# Nanobody interface with a bacterial DUF3630 family protein

Target, a bacterial DUF3630 family protein: MYVELEVDQEFAAICKQIKEENKSEAEWRLIESDSMFQTENYEGGFDATEMEFCFSYYDAAGREYWFQLPLAQVQEIAAGKSLKLYLREAEK

Starting nanobody, numbered sequentially along the chain: QVQLQESGGGSVQAGGSLKLSCAASGRISSVRYMGWFRQAPGQDREFVATISGIGYTYYADSVKGRFTISRDNAKNTGYLQMNSLKPEDTAVYYCAAKLSFRYSDIEEFDYWGQGTQVTVSS

Co-folded model of the target and the binder:
């Protein structure tokens, strides 16, 4: 079951930070556990097994949600493309 | 490899307080989650608390309002402040850490400490 969320400025800022690193997927794979990006309500890093970025979003009640984006979509968001995120509630 | 070392366990009387620490060492760039679990003799390991990299906390119902999890990311150290302790809090307390954002790892902690005994007497 997924929850939809529009890309906000906070998450777009993470996407811009990732784009500013100017790394290919192969380069991201090499630093997997060292890739961590954080804002007030989002955190994430690169999943070298799935070759995509994995993120957590925390809502106002403190509930955690997970979503994944390939690098190409992270770059599109960084460039200003409006996308919907499909979030799965984290299992505790 | 990452190593977790707990400290701060001991014996207290009911109503007392203890503060546990969990120092992470080794090859660490970031820790996604730190958590505390406990296990009393003859019982299954029980979740106590977790804290995310950005400070969001979650607690088992049995400890809400009495225990506070915190972390100092600069020191790679987590803490569990335990107040208003009860005899039923007696257990070995384990620190756990999850480092990766891997989807396949979402339900499992990667590293565990050796445990520290907490004993609460009447």
């Amino acid at each position: 079951m997924y929850v939809e969320l529009e890309v906000d400025q906070e998450f777009a800022a993470i996407c811009k930070q990732i784009k500013e690193e100017n790394k290919s997927e192969a380069e991201w794979r090499l630093i997997e556990s060292d890739s961590m990006f954080q804002t007030e309500n989002y955190e994430g890093g690169f999943d070298a097994t799935e070759m995509e970025f994995c993120f957590s979003y925390y809502d106002a009640a403190g509930r955690e949600y997970w979503f994944q984006l390939p690098l190409a979509q992270v770059q599109e968001i960084a460039a200003g493309k409006s996308l919907k995120l499909y979030l799965r509630e984290a299992e505790k | 490899q990452v190593q977790l070392q707990e400290s701060g366990g001991g014996s207290v009387q009911a109503g007392g307080s203890l503060k546990l620490s969990c120092a992470a060492s080794g090859r660490i760039s970031s820790v996604r989650y730190m958590g505390w679990f406990r296990q009393a003799p003859g019982q299954d390991r029980e979740f106590v608390a977790t804290i995310s990299g950005i400070g969001y906390t979650y607690y088992a119902d049995s400890v809400k309002g009495r225990f506070t999890i915190s972390r100092d990311n600069a020191k790679n150290t987590g803490y569990l402040q335990m107040n208003s302790l009860k005899p039923e809090d007696t257990a070995v307390y384990y620190c756990a850490a999850k480092l990766s954002f891997r989807y396949s790892d979402i339900e499992e902690f990667d590293y565990w400490g050796q445990g520290t005994q907490v004993t609460v007497s009447s």

All structures and binding outcomes here were computed predictions, with nothing measured at the bench.

## CDR contacts on the target's strands

The first candidate was Ser52→Leu + Phe101→Leu. In the template, initially the starting nanobody, Ser52 of CDR2 lay against target Tyr58, and Phe101 of CDR3 covered target Met36, Glu43, Gly44 and Gly45. The candidate scored far below the template and had no reliable pose. Leucine may have crowded the serine's site or covered the flat glycine surface less well than a ring.

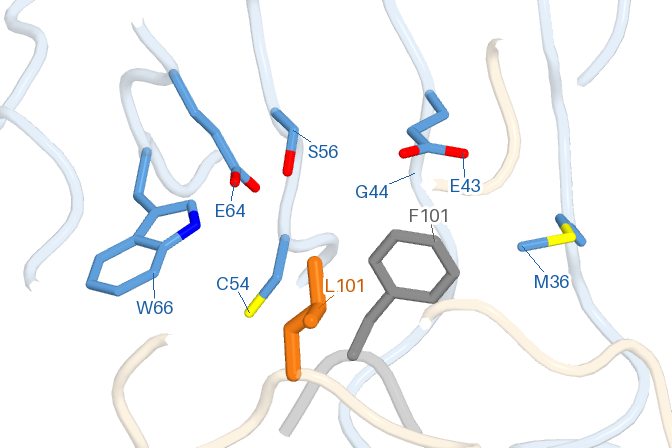
Phe101→Leu overlaid on the earlier pose near target Met36, Glu43 and Gly44, with the old side chain gray, the new one orange and target residues blue. Only one of the repeated predictions is pictured each time, with dashes for its possible hydrogen bonds; the description keeps to bonds found in a majority of the models.

Ser29→Ala + Ile54→Gln changed a CDR1 serine hydrogen-bonded to target Asp34 and a CDR2 isoleucine nestled among target Gln38, Asn41, Glu43 and Tyr58. This pair also scored far lower, with its placement uncertain. Alanine lacks the hydroxyl and glutamine is more polar than isoleucine, so either could have been responsible.

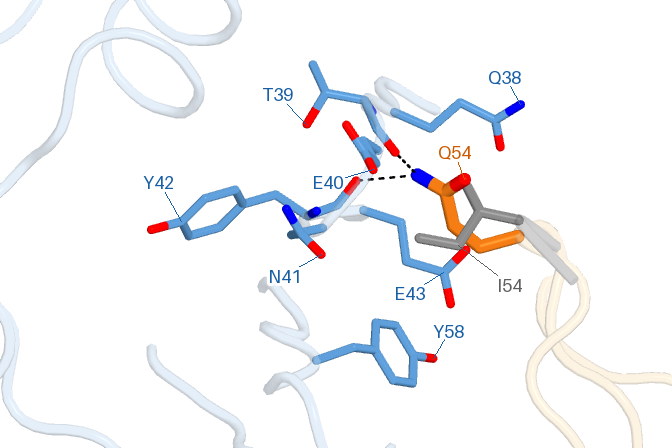
Ile54→Gln beside target Gln38, Asn41, Glu43 and Tyr58.

## CDR3 and the target's Glu64–Trp66 patch

In Ile28→Thr + Tyr103→Pro, the isoleucine had no lasting target contact, while the tyrosine touched target Gln68 and hydrogen-bonded to Arg88 and, through its backbone, Asp47. The candidate scored above the template and replaced it. Pro103 rested on target Glu64, Trp66 and Ala90, and binder Arg27 gained bonds to target Ser33 and Asp34, although Thr28 stayed clear. A repositioning of the loops may have helped.

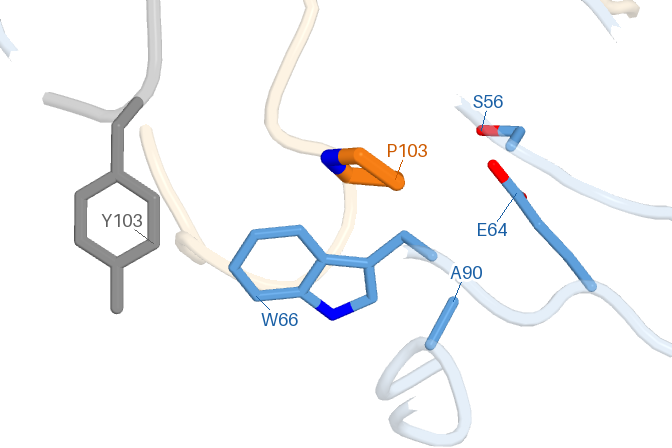
Tyr103→Pro near target Glu64, Trp66 and Ala90, with the old binder overlaid on the new pose.

Next came Tyr33→Arg + Pro103→Tyr + Asp105→Ser + Glu107→Thr. Tyr33 had hydrogen-bonded to target Glu64, Pro103 sat on the patch around Trp66, and neither acidic residue had a steady partner. Scoring above the template, this candidate was carried forward.

Arg33 formed a salt bridge with target Glu64, and the restored Tyr103 lay on Trp66. Ser105 and the backbone of binder Ile106 hydrogen-bonded to the backbone of target Glu91, while Thr107 grazed target Lys92. Adding a positive charge and removing two negative ones plausibly suited this acidic surface, though no substitution was isolated.

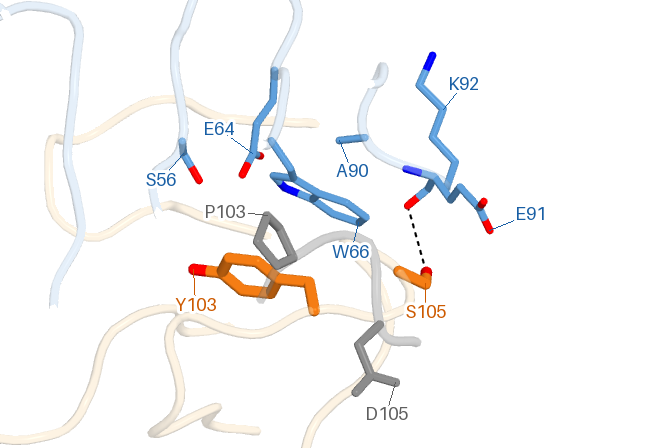
Pro103→Tyr + Asp105→Ser near target Glu64, Trp66, Glu91 and Lys92.

## Binder position 54 and nearby loops

Ile54→Leu was tried alone. Besides packing among target Gln38, Asn41, Glu43 and Tyr58, Ile54 now made a backbone hydrogen bond to Glu43. The candidate scored below the template. Leucine kept the packing and reached target Tyr42, but the backbone bond disappeared, as did one between binder Tyr56 and target Asn41. The different branching may have nudged CDR2 out of position in this background.

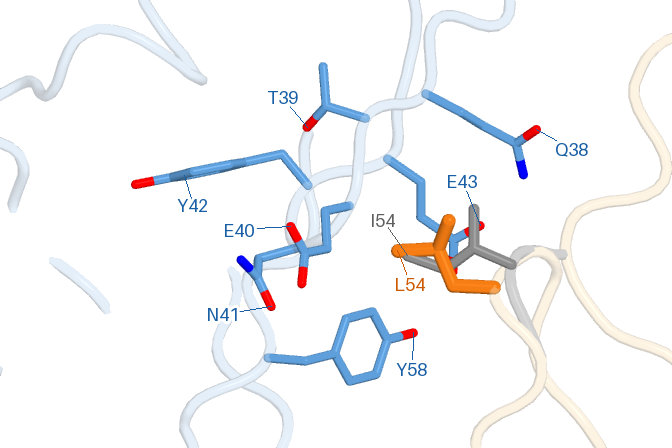
Ile54→Leu among target Gln38, Asn41, Tyr42, Glu43 and Tyr58.

Ser30→Ile + Arg33→Ile + Ile54→Gly + Thr107→Asp altered Ser30's hydrogen bond to the backbone of target Ser33, Arg33's bridge to Glu64, Ile54's packing and Thr107's faint contact with Lys92. The result fell far below the template, without a dependable pose. Removing a hydroxyl, a charge pair and a hydrophobic side chain together probably cost too much.

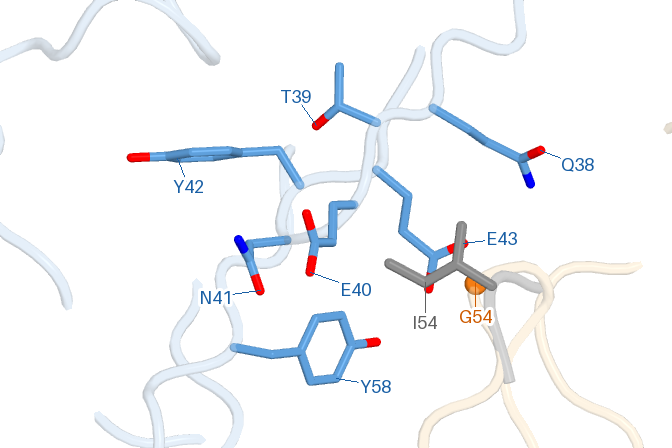
Ile54→Gly overlaid on the earlier pose beside target Gln38, Asn41, Glu43 and Tyr58.

Ser29→Met + Ile54→Leu paired a serine that only brushed target Asp34 and Met36 with the isoleucine beside target Tyr58. It scored far below the template. Met29 skimmed target Ser33 and Asp34, and Leu54 packed much as isoleucine had, but the same two CDR2 hydrogen bonds were lost. The contacts did not explain why the drop exceeded that for leucine alone.

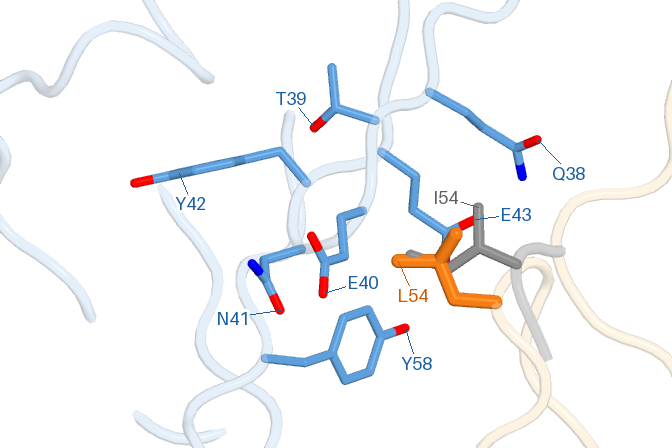
Ile54→Leu near target Gln38, Asn41, Glu43 and Tyr58.

Ser29→Phe + Gly55→Asn + Ser105→Asp + Thr107→Glu involved the lightly touching Ser29 and Thr107, a glycine with no regular contact, and Ser105, which bonded to the backbone of target Glu91. This candidate, too, scored far lower. Phe29 lay on target Ser33 and Asp34, Asn55 and Glu107 found no steady partners, and Ile54 lost its backbone bond. Asp105 sat close to target Glu91, so repulsion likely contributed.

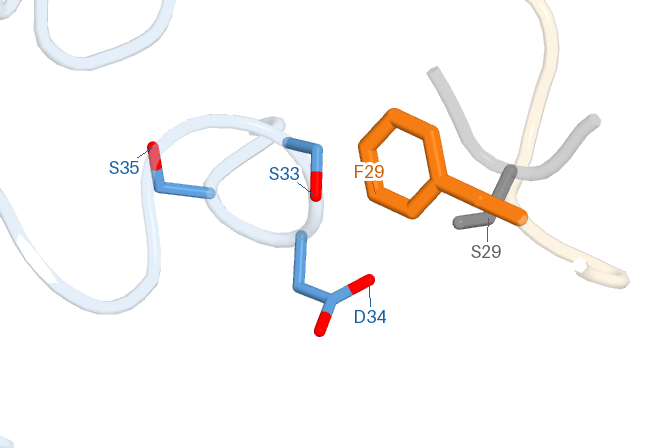
Ser29→Phe beside target Ser33, Asp34 and Ser35.

Ile54→Arg, a single substitution, put a charged residue where isoleucine had packed between target Gln38, Asn41, Glu43 and Tyr58. It scored far below the template and yielded no convincing pose. Despite the nearby glutamate, the site seemed to need compact hydrophobic bulk more than a positive charge.

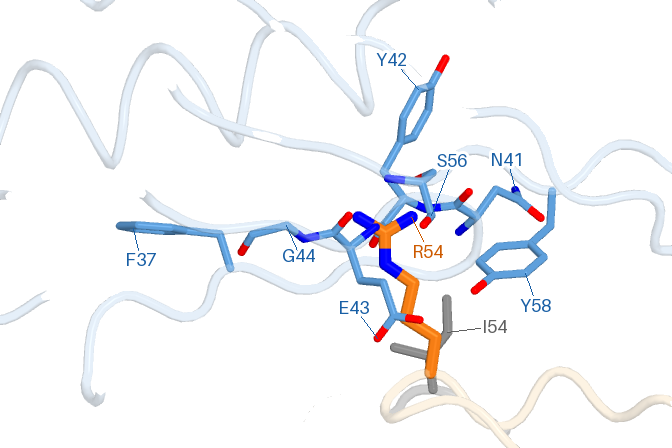
Ile54→Arg overlaid on the earlier pose near target Asn41, Glu43 and Tyr58.

## CDR2 with the flanking CDRs

Before Ser52→Thr + Arg102→Gly, the serine hydrogen-bonded to target Glu43, and the arginine lay against target Asp47 and bridged to Glu50. The candidate landed far below the template, its pose unresolved. Glycine removed a charge pair and may have loosened CDR3, though threonine's extra methyl could also have interfered.

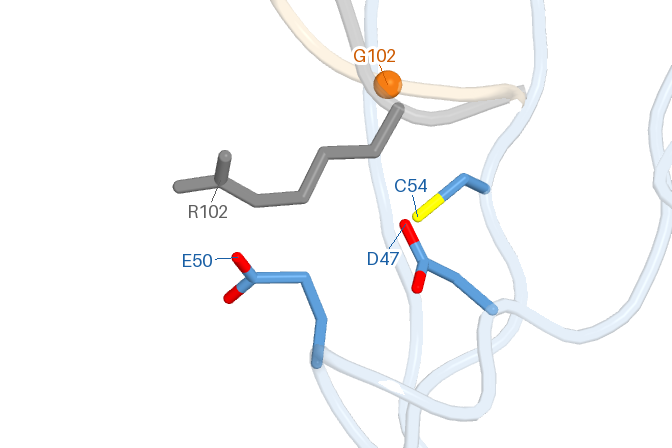
Arg102→Gly near target Asp47, Glu50 and Cys54.

Gly53→Pro + Tyr56→Asp replaced a glycine whose backbone bonded to target Glu43 and a tyrosine that bonded to target Asn41 and leaned on Tyr58 and Gly62. It scored far lower and could not be placed with confidence. Proline has no backbone NH to donate, and aspartate traded a ring for a negative charge near an acidic surface, so both were plausible causes.

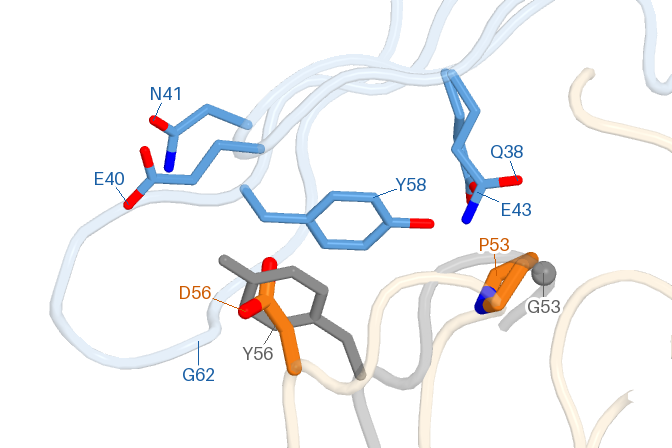
Gly53→Pro + Tyr56→Asp near target Asn41, Glu43, Tyr58 and Gly62.

Ser29→Met was then tried by itself, at the position that lightly touched target Asp34 and Met36. It scored above the template and took its place. Met29 made no persistent target contact, so the interface offered no clear explanation.

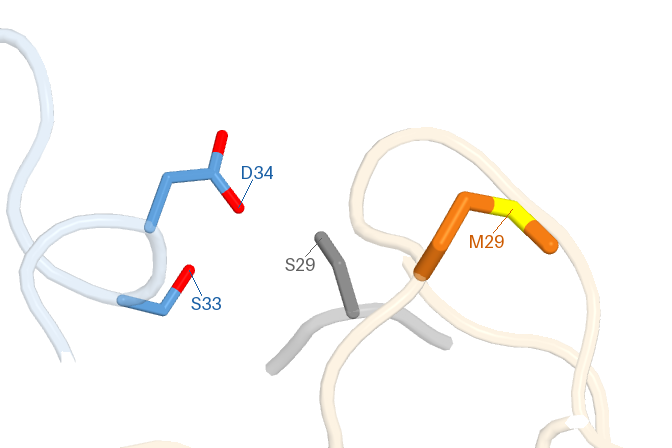
Ser29→Met beside target Ser33 and Asp34.

The next candidate was Ser52→Arg + Gly53→Tyr + Tyr58→Asp + Ser104→Tyr. Ser52 had bonded to target Glu43 and Tyr58, and Gly53 to Glu43. Binder Tyr58 rested on target Lys92, and Ser104 grazed Trp66 and Glu91. The candidate scored far below the template, with no trustworthy pose. Large side chains at 52 and 53 may have blocked the close approach of CDR2.

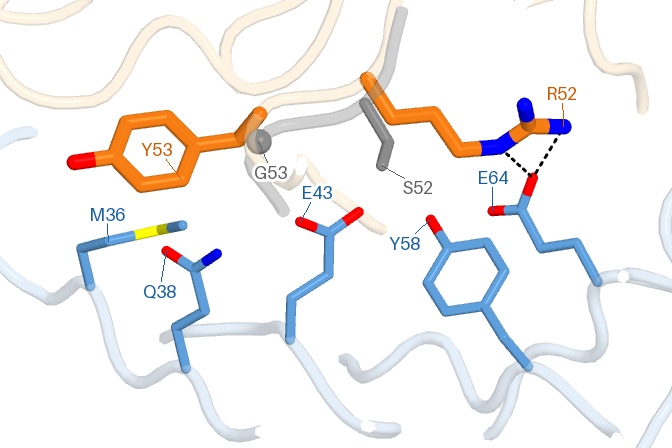
Ser52→Arg + Gly53→Tyr near target Gln38, Glu43 and Tyr58.

Ile54→Leu + Tyr58→Arg + Phe101→Ala + Tyr103→Ile changed the isoleucine by target Glu43 and three aromatic residues. Binder Tyr58 had touched target Lys92, Phe101 spanned the surface around Met36 and Gly44, and Tyr103 lay on Trp66 and bonded to Glu64. The combination scored far lower, with no settled binding mode. Losing three rings probably stripped away much of the packing.

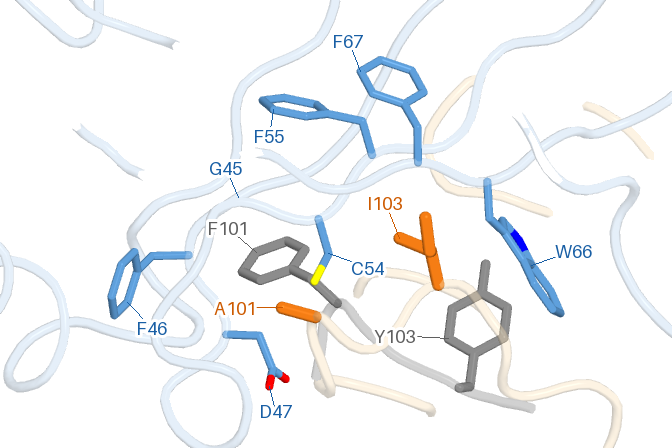
Phe101→Ala + Tyr103→Ile overlaid on the earlier pose near target Gly45, Asp47, Cys54 and Trp66.

Ser52→Ile + Tyr56→Ser replaced the serine bonded to target Glu43 and Tyr58 and the ring lying on target Tyr58 and Gly62. Far below the template, this candidate also lacked a credible pose. Isoleucine could not make the side-chain hydrogen bonds, and serine was probably too small to replace the ring.

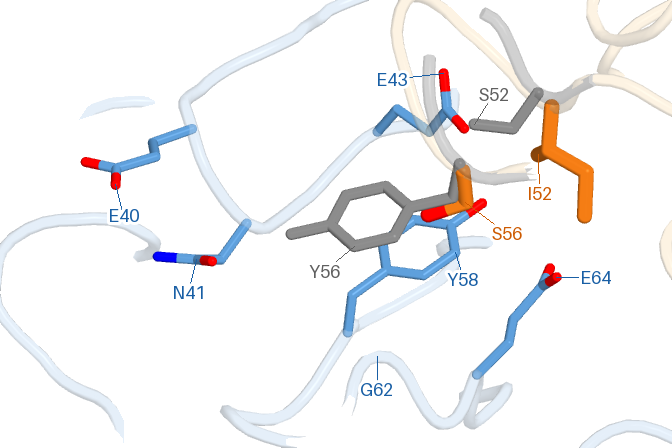
Ser52→Ile + Tyr56→Ser overlaid on the earlier pose near target Glu43, Tyr58 and Gly62.

In Arg32→Ala + Ile54→Leu, the arginine had rested on target Met36, and the isoleucine held its usual packing and backbone bond to Glu43. The candidate scored above the template and succeeded it. Ala32 had no steady contact, while Leu54 reached target Tyr42 and this time kept the backbone bond.

Binder Phe101 gained target Glu43 and Cys54 but left Gly45, Arg102 exchanged its bridge to Glu50 for one to Asp47, and Ser52 lost its bond to Glu43. Trimming Arg32 may have let the loops settle around leucine, but alanine was never tested alone.

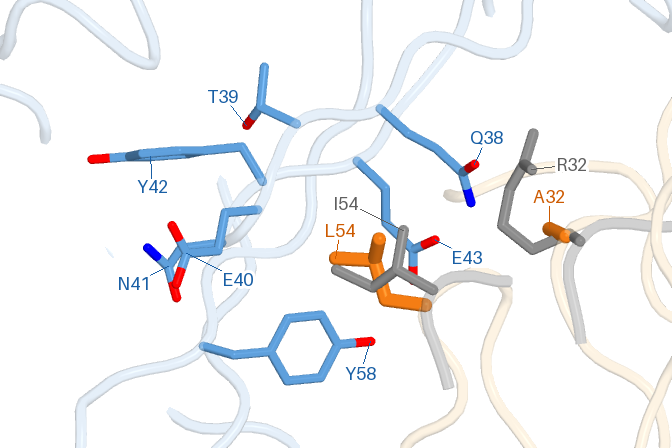
Ile54→Leu, from Arg32→Ala + Ile54→Leu, among target Gln38, Asn41, Tyr42, Glu43 and Tyr58.

## The complete interface

This last template was the best design overall, scoring far above the start with a confidently predicted interface. It carried Ile28→Thr + Ser29→Met + Arg32→Ala + Tyr33→Arg + Ile54→Leu + Asp105→Ser + Glu107→Thr.

Final sequence: QVQLQESGGGSVQAGGSLKLSCAASGRTMSVARMGWFRQAPGQDREFVATISGLGYTYYADSVKGRFTISRDNAKNTGYLQMNSLKPEDTAVYYCAAKLSFRYSSITEFDYWGQGTQVTVSS

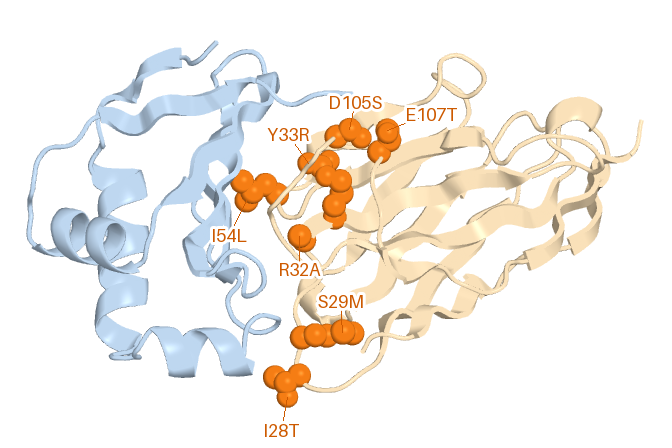
The final complex, with the target pale blue, the binder pale orange and side chains that differ from the start as orange spheres.

The predictions favored a close-fitting CDR2: small Ser52 and Gly53 for hydrogen bonds to target Tyr58, Gln38 and Glu43, and a branched hydrophobic residue at 54. Leucine there scored well only in company with Ala32 and Met29. Aromatic residues suited binder positions 56, 58 and 101, against target Tyr58, Lys92 and the Met36–Gly44 surface respectively. Target Trp66 accepted tyrosine or proline at 103, with Ile106 alongside.

The target's acids were best met by Arg33 at Glu64, Arg102 at Asp47 and Glu52, and neutral Ser105 at Glu91, while binder Ser30 held the backbone of target Ser33. The predictions argued against arginine at 54 and, less firmly because the substitutions came in groups, against bulk at 52 and 53, loss of the rings at 56 and 101, and negative charge near target Glu91.